# Designing a minibinder against a Mesorhizobium DUF6946 protein

A helix phenylalanine, flanked by an arginine and a lysine, is the landmark of this site on the DUF6946 domain-containing protein from Mesorhizobium. Every structure and outcome here is computed, not measured.

Target sequence: MFDGSAELLLALPEHRVPLDGGNRDSQNDVFALIRFGEQTCAATIEGKVSEAFGPTVGEWYAEPSQGKRERMRQLCGLLGFDDVPPFHIRYQLVHRTASALIEAQRFKTDEAAMIVHSFSPAQMWFEDFATFASLFGAEVKPDKSSTVILKSGQRLRLGWATGNRDFLKC

Starting binder, 75 residues: MVLFARKDLVLLLYEKDGKRYLARARKREDGTYEVTRFLIETSDGGSTRIVEVSTTIVRSDNDLDEVAIREVLRR

Predicted structure:
């Protein structure tokens, strides 16, 4: 995932990040601050065994309330989308990536990251992750990460780590 | 505890009155230092969030990490 000697600085379980448009926070399995070389990263990490990523954007944003429209506007601004993402994109990936971007801004880290840590031998749902990454022009492979620069200028890292290994060392 | 120290950014983790805090110290464009304190809240169910508590602006000739440590010990 990270080149060289990455170090975990802080990890918080079940981490909530407030979003616009209501009281429901974005919840992330783990939030991590990571050092690699002289750089830092704010990462949201999703642990997966075999479950899907939850609803698609189309399912979540069906007949959206004013609150959902406000939230989608924030999410699109952060991720650099000109409009609502394609309806087949998994909503969970959108808001958890936005959470990493928000925390990276707050803590002034050099990168934000959204990482899936999969324990599925078959890499179930990797295609949903790869489709999401393609929105940024990022090509992802198991145990590799891809880094892009968003319209905001923020550097975003997207990665899929496999197995029981320390995802920092993948 | 110093989590990360660079000339332009210092991150500290500390405890006060039984609560965990994160401090972010950075150098502003005008040469002053900004120290922002965040409370790490943990709910009864184990979920976490990080809440901004305060910001202090400091003028100092000392290094950023020295200033950041002094500011968190002050409170």
């Amino acid at each position: 995932m990270f080149d060289g000697s990455a170090e975990l600085l802080l990890a918080l379980p079940e981490h909530r990040v407030p979003l616009d448009g209501g009281n429901r926070d974005s919840q992330n399995d783990v939030f991590a601050l990571i050092r690699f070389g002289e750089q830092t990263c704010a990462a949201t990490i999703e642990g997966k065994v075999s479950e899907a990523f939850g609803p698609t954007v189309g399912e979540w944003y069906a007949e959206p309330s004013q609150g959902k429209r406000e939230r989608m506007r924030q999410l699109c601004g952060l991720l650099g989308f000109d409009d609502v993402p394609p309806f087949h994109i998994r909503y969970q990936l959108v808001h958890r990536t936005a959470s990493a971007l928000i925390e990276a801004q707050r803590f002034k880290t050099d990168e934000a990251a959204m990482i899936v840590h999969s324990f599925s031998p078959a890499q179930m749902w990797f295609e949903d992750f790869a489709t999401f990454a393609s929105l940024f022009g990022a090509e992802v492979k198991p145990d590799k990460s891809s880094t892009v620069i968003l319209k905001s200028g923020q550097r975003l890292r997207l990665g899929w780590a496999t197995g029981n290994r320390d995802f920092l060392k993948c | 505890m110093v989590l990360f120290a660079r000339k332009d950014l210092v991150l500290l983790l500390y405890e006060k009155d039984g609560k965990r805090y994160l401090a972010r110290a950075r150098k502003r464009e005008d040469g002053t230092y900004e120290v922002t304190r965040f409370l790490i809240e943990t709910s009864d169910g184990g979920s976490t969030r990080i809440v901004e508590v305060s910001t202090t602006i400091v003028r100092s000739d000392n290094d950023l990490d020295e200033v950041a440590i002094r500011e968190v010990l002050r409170r």

That landmark is target F107, initially touched by binder L22, R24, F38 and I50. The binder's fifth strand pairs with the backbone of target E14 and R16, while its first strand reaches target R35, E38 and D110. Substitutions are always in the binder, and each round starts from the working design, the best so far.

## Round 1

With R26->E/F38->R/V51->L, the binder is predicted to fall far short of the working design. E26 gains a salt bridge to target K108, but R38 puts a positive charge beside target R106, where a ring used to pack. The pose shifts and first-strand contacts loosen. Repulsion may outweigh the new bridge.

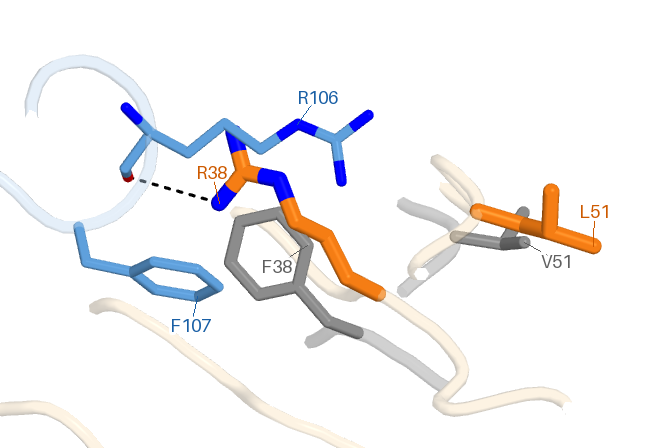
F38->R and V51->L beside target R106 and F107, with old side chains gray, new ones orange and target residues blue. Dashes in these pictures mark polar contacts in a single prediction; only those that persist from model to model count as bonds in the text.

## Round 2

When it comes to R6->E/L9->Q/I50->R, predicted binding gets much worse, and no reliable pose emerges. R6 normally pairs with target D110, which glutamate would repel. I50 sits among target L12, H15, F31 and F107, a largely nonpolar pocket that probably accommodates a charge poorly.

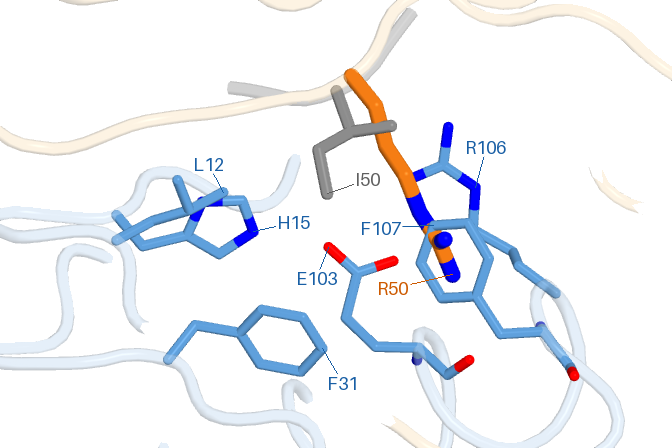
I50->R, laid onto the earlier pose, among target L12, H15, F31 and F107.

## Round 3

Predicted affinity for R6->K/I40->L/S47->N/E52->I shows a steep decline. K6 keeps the salt bridge to target D110, but L40 only grazes target L12, where isoleucine packed. N47 trades a hydrogen bond to target R16 for one to Q27. Binder F4 also loses target R35 and E38, so small losses may be adding up.

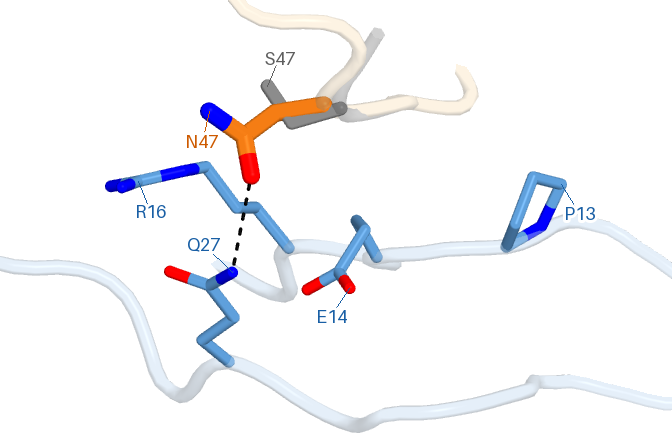
S47->N near target P13, E14, R16 and Q27.

## Round 4

L3->V/L13->V/R20->M/T48->N is predicted to be weaker than the working design. N48 preserves the strand pairing but gives up threonine's packing on target L12 and hydrogen bond to H15. The shorter V13 scarcely reaches target L10. Thinner coverage of the target's leucines is a plausible cause.

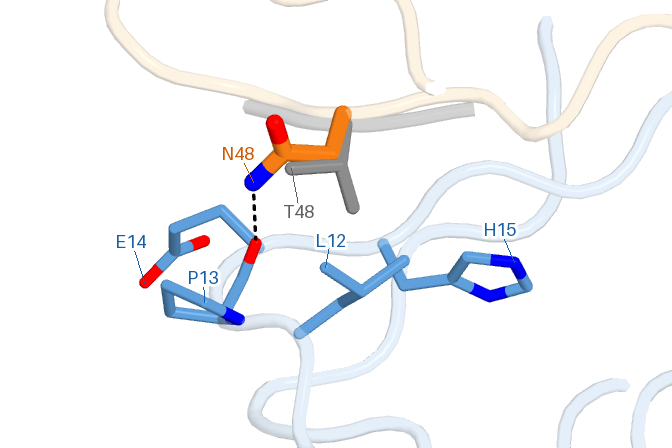
T48->N beside target L12, P13, E14 and H15.

## Round 5

With L11->F/L22->I/R49->Q, the binder is predicted to outperform the working design. On the second strand, L11 only brushed target F107, whereas F11 packs against target L33, T40 and F107. I22 adds target L10, and Q49 replaces a like-charge encounter with target R16 by a hydrogen bond. Fuller packing and less repulsion could both help, and all three substitutions carry forward.

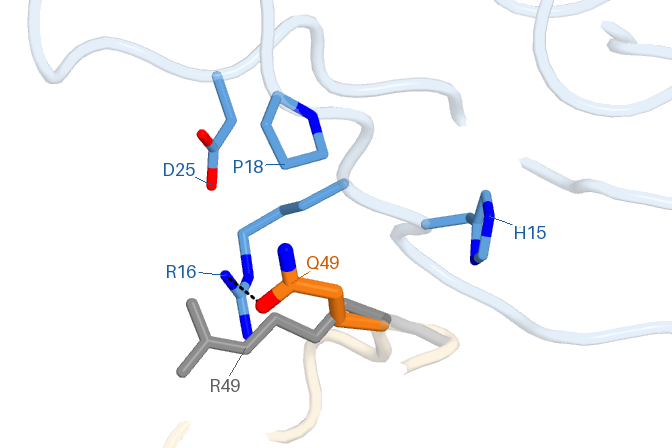
R49->Q near target H15, R16, P18 and D25.

## Round 6

As for R28->Q/T48->H/Q49->R, predicted binding stays where it was. H48 keeps the backbone pairing while losing target L12 and H15. R49 again crowds the positive charge of target R16, but a salt bridge to D25 may compensate. Position 28 makes no lasting contact. The working design is unchanged.

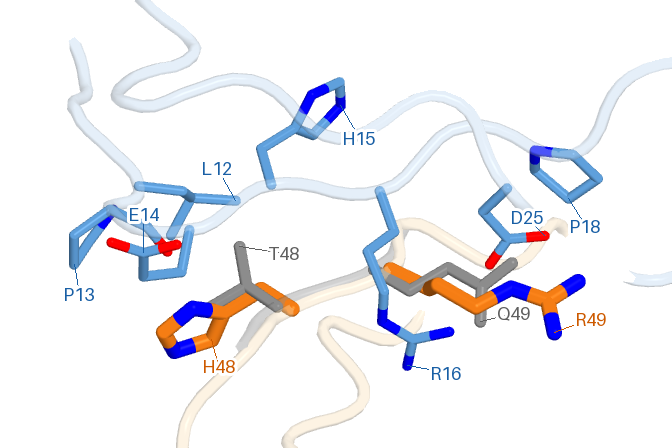
T48->H and Q49->R along target L12 to R16, with P18 and D25.

## Round 7

Computed affinity for L9->V/Q49->T/E52->Q drops sharply. T49 still rests on target R16 but loses the hydrogen bond, V9 loses leucine's marginal contacts, and binder F11 slips off target L33. These modest changes do not readily explain so large a drop.

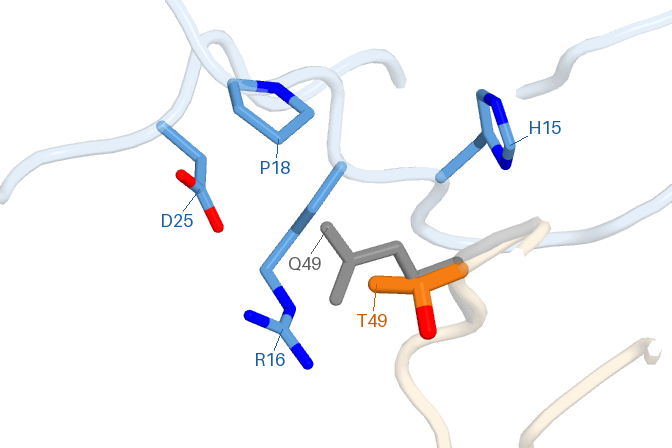
Q49->T near target H15, R16, P18 and D25.

## Round 8

Against the working design, L3->F/F11->W/R26->E/I50->Y is modelled as far weaker. W11 reaches further across the target, and E26 pairs with target K108. However, Y50 loses the backbone hydrogen bond to target R106, and binder F4 loses target L9, R35 and T40. The larger rings may gain local contact at the expense of overall fit.

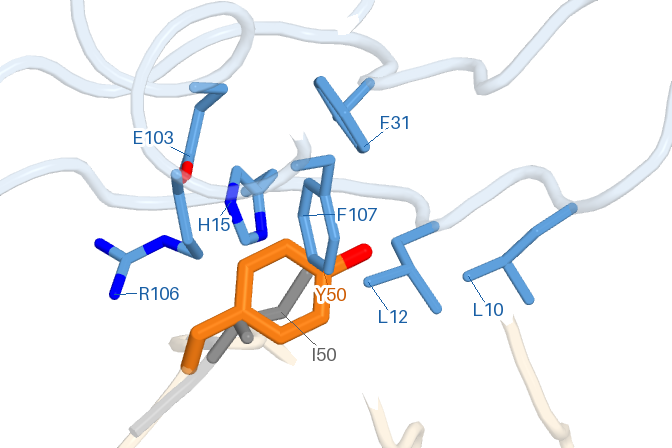
I50->Y among target L12, H15, F31, E103, R106 and F107.

## Round 9

With V2->L/R28->Q/T36->V/I50->F, the binder is predicted to beat the working design. F50 keeps the backbone hydrogen bond to target R106 and extends its packing to target L10 and E103. The other substituted positions make no lasting contact, so better filling of the pocket is the likeliest explanation, though it is not tested alone. All four carry forward.

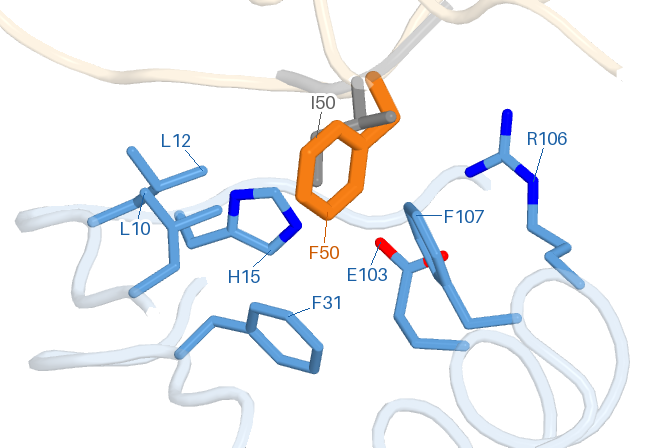
I50->F among target L10, L12, H15, F31, E103 and F107.

## Round 10

For F4->D/L9->F/F38->K/Q49->R, expected binding gets much worse, with no dependable pose. Aspartate replaces a ring lying on target L9, R35 and T40, and lysine replaces another on target R106 and F107. Both exchange broad packing surfaces for charges, and K38 may also repel target R106.

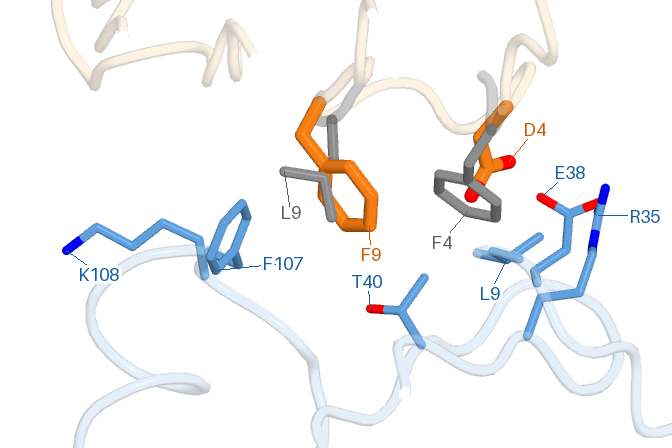
F4->D and L9->F, laid onto the earlier pose, near target L9, R35, T40 and K108.

## Round 11

Modelled affinity for F4->N/R20->L/R24->V/F50->Y falls steeply, and the binder cannot be placed with confidence. N4 lacks the first-strand ring, and valine cannot reproduce R24's hydrogen bond to the backbone of target R106. Y50 adds a hydroxyl that the pocket may not suit.

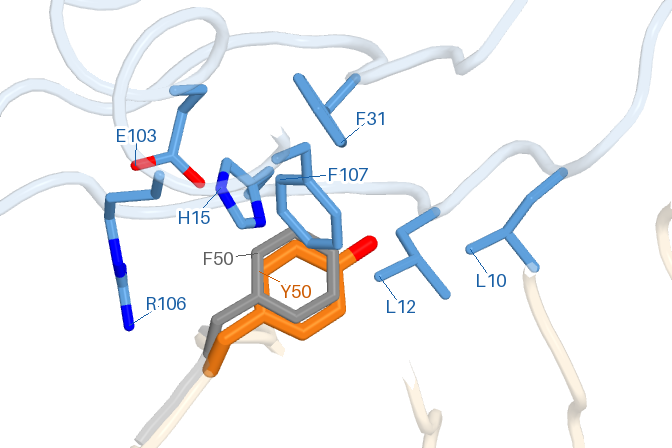
F50->Y among target L10, L12, H15, F31 and F107.

## Round 12

F4->A/F38->A/V51->I is computed to be far weaker than the working design. A4 hardly reaches target L9 and R35, while A38 keeps target F107 but loses R106. Binder R24 also loses its hydrogen bond to that arginine's backbone. No charge is introduced, which suggests that the bulk of one or both rings matters.

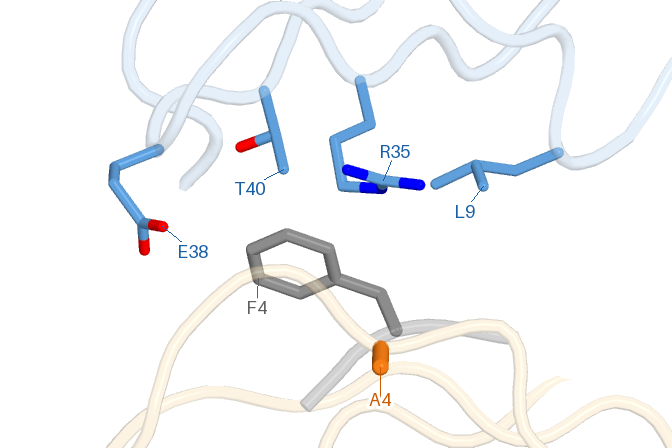
F4->A beside target L9, R35, E38 and T40.

## Round 13

With L9->W/F11->L/E52->Q, the binder is predicted to underperform the working design by a wide margin. L11 holds only target F107, giving up target L9, L33, T40 and T109. W9 simply rests on target K108 as leucine did. This supports a ring at position 11, although the accompanying substitutions could share the blame.

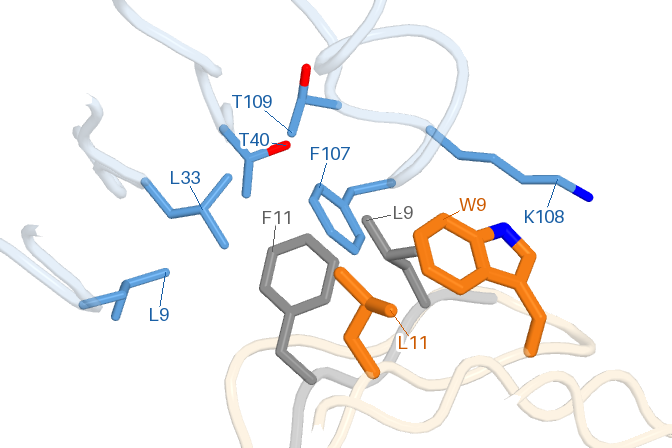
F11->L and L9->W near target L9, L33, T40, F107 and K108.

## Round 14

When it comes to L3->F/R6->H/R26->L/I40->V, predicted binding gets much worse. H6 keeps the hydrogen bond to the backbone of target E38 but loses the D110 salt bridge, a plausible cost. Binder F11 also loses target T40. L26 removes a like charge beside target K108 without rescuing the combination.

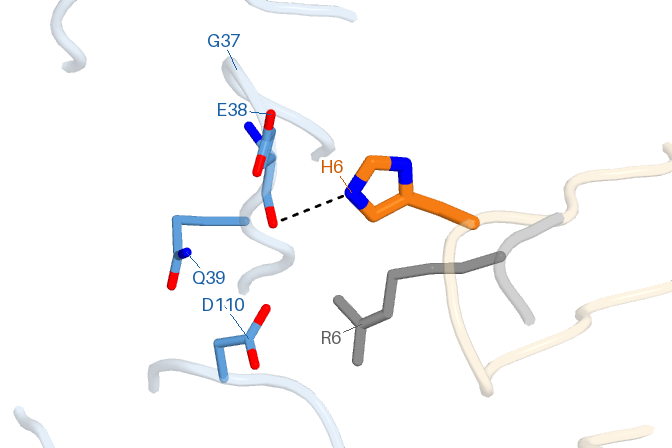
R6->H near target G37, E38, Q39 and D110.

## Round 15

Expected affinity for R6->L/R24->W/V51->E declines sharply, and no trustworthy pose is found. In the working design, these arginines hydrogen-bond to the target backbone at E38 and R106, and R6 also pairs with target D110. Their hydrophobic replacements probably cannot supply the same anchoring.

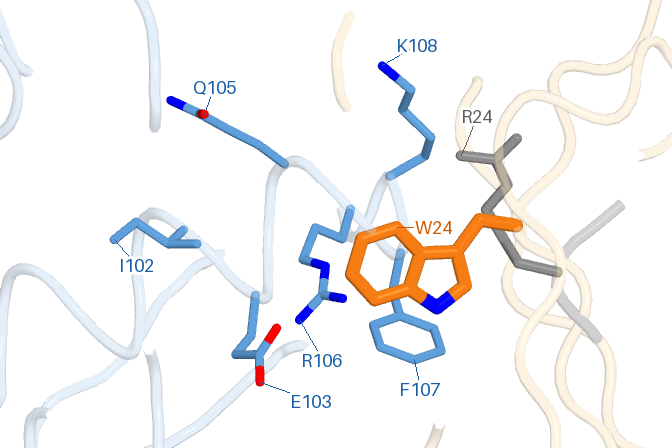
R24->W, laid onto the earlier pose, near target E103, R106, F107 and K108.

## Round 16

Compared with the working design, R6->N/R26->Q/T48->H is predicted to be weaker. N6 retains the bond to target E38's backbone but loses D110, while H48 loses hydrogen bonds to target P13 and H15. Since H48 is tolerated in round 6, the missing salt bridge is the stronger suspect, though the backgrounds differ.

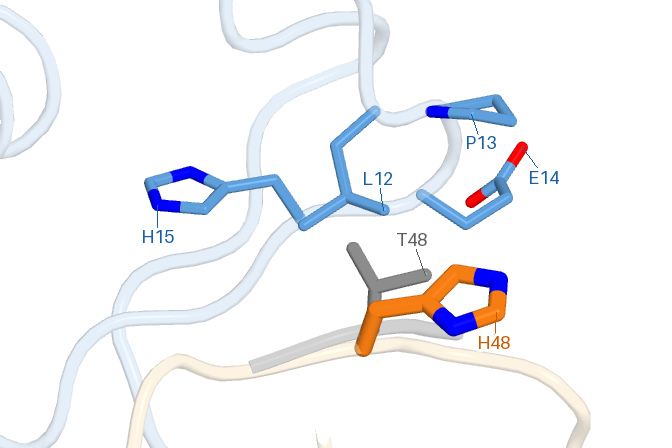
T48->H beside target L12, P13, E14 and H15.

## Round 17

With F11->N/R24->W/T48->S, the binder is predicted to trail far behind the working design, and its placement is uncertain. N11 puts a small polar group where a ring covered target L9, L33 and F107. W24 removes the arginine that bonds to target R106, and S48 lacks threonine's methyl group. Any of these could contribute.

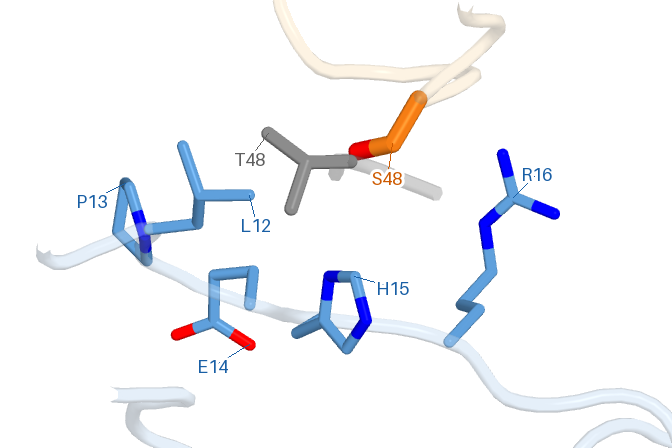
T48->S, laid onto the earlier pose, along target L12 to R16.

## Round 18

As for L13->M/R20->E/F38->S/F50->W, modelled binding gets worse. W50 fits the pocket and hydrogen-bonds to target H15 and E103, but loses the backbone bond to R106. S38 abandons target R106 and F107 altogether. That lost packing may outweigh anything tryptophan offers.

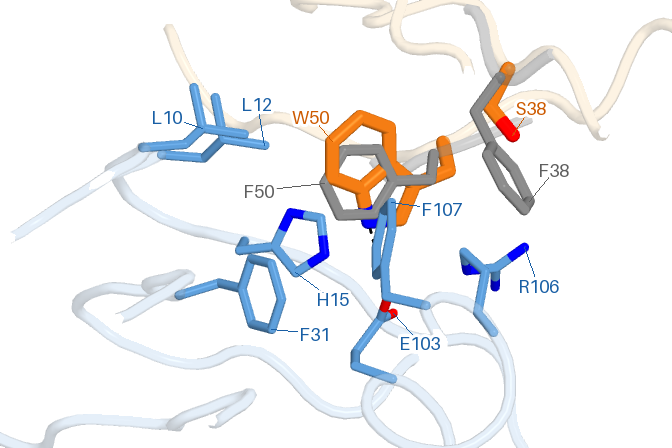
F50->W and F38->S near target H15, F31, E103, R106 and F107.

## What this target wants

The best design comes from round 9 and carries V2->L/L11->F/L22->I/R28->Q/T36->V/R49->Q/I50->F. It has a confidently modelled interface and is predicted to bind better than the start.

Final sequence: MLLFARKDLVFLLYEKDGKRYIARARKQEDGTYEVVRFLIETSDGGSTQFVEVSTTIVRSDNDLDEVAIREVLRR

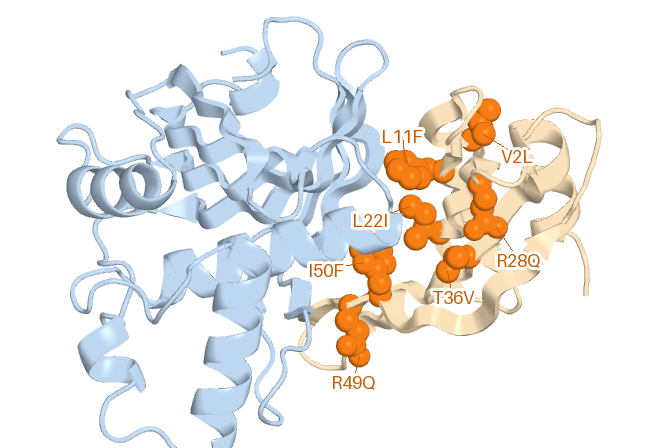
The final complex, with the target pale blue, the binder pale orange and side chains that differ from the start as orange spheres.

The predictions favor phenylalanines around target F107: binder F50 in the pocket lined by target L10, L12, H15 and F31, binder F11 over target L33 and T40, and binder F38 against target R106. Another, binder F4, covers target L9, R35 and T40.

Around this core, they favor arginine at binder position 6 for target E38 and D110, and at position 24 for the backbone of target R106. Binder position 48 should keep its backbone pairing with target E14 and R16, with threonine adding a bond to H15. Glutamine suits position 49, although arginine is tolerated in one combination.

Substitutions always come in groups here, so these preferences remain inferences. The predictions argue against small or charged residues in place of the four rings, and against giving up either anchoring arginine. Extra bulk is no sure remedy, since every variant that introduces tyrosine or tryptophan is predicted to bind less well.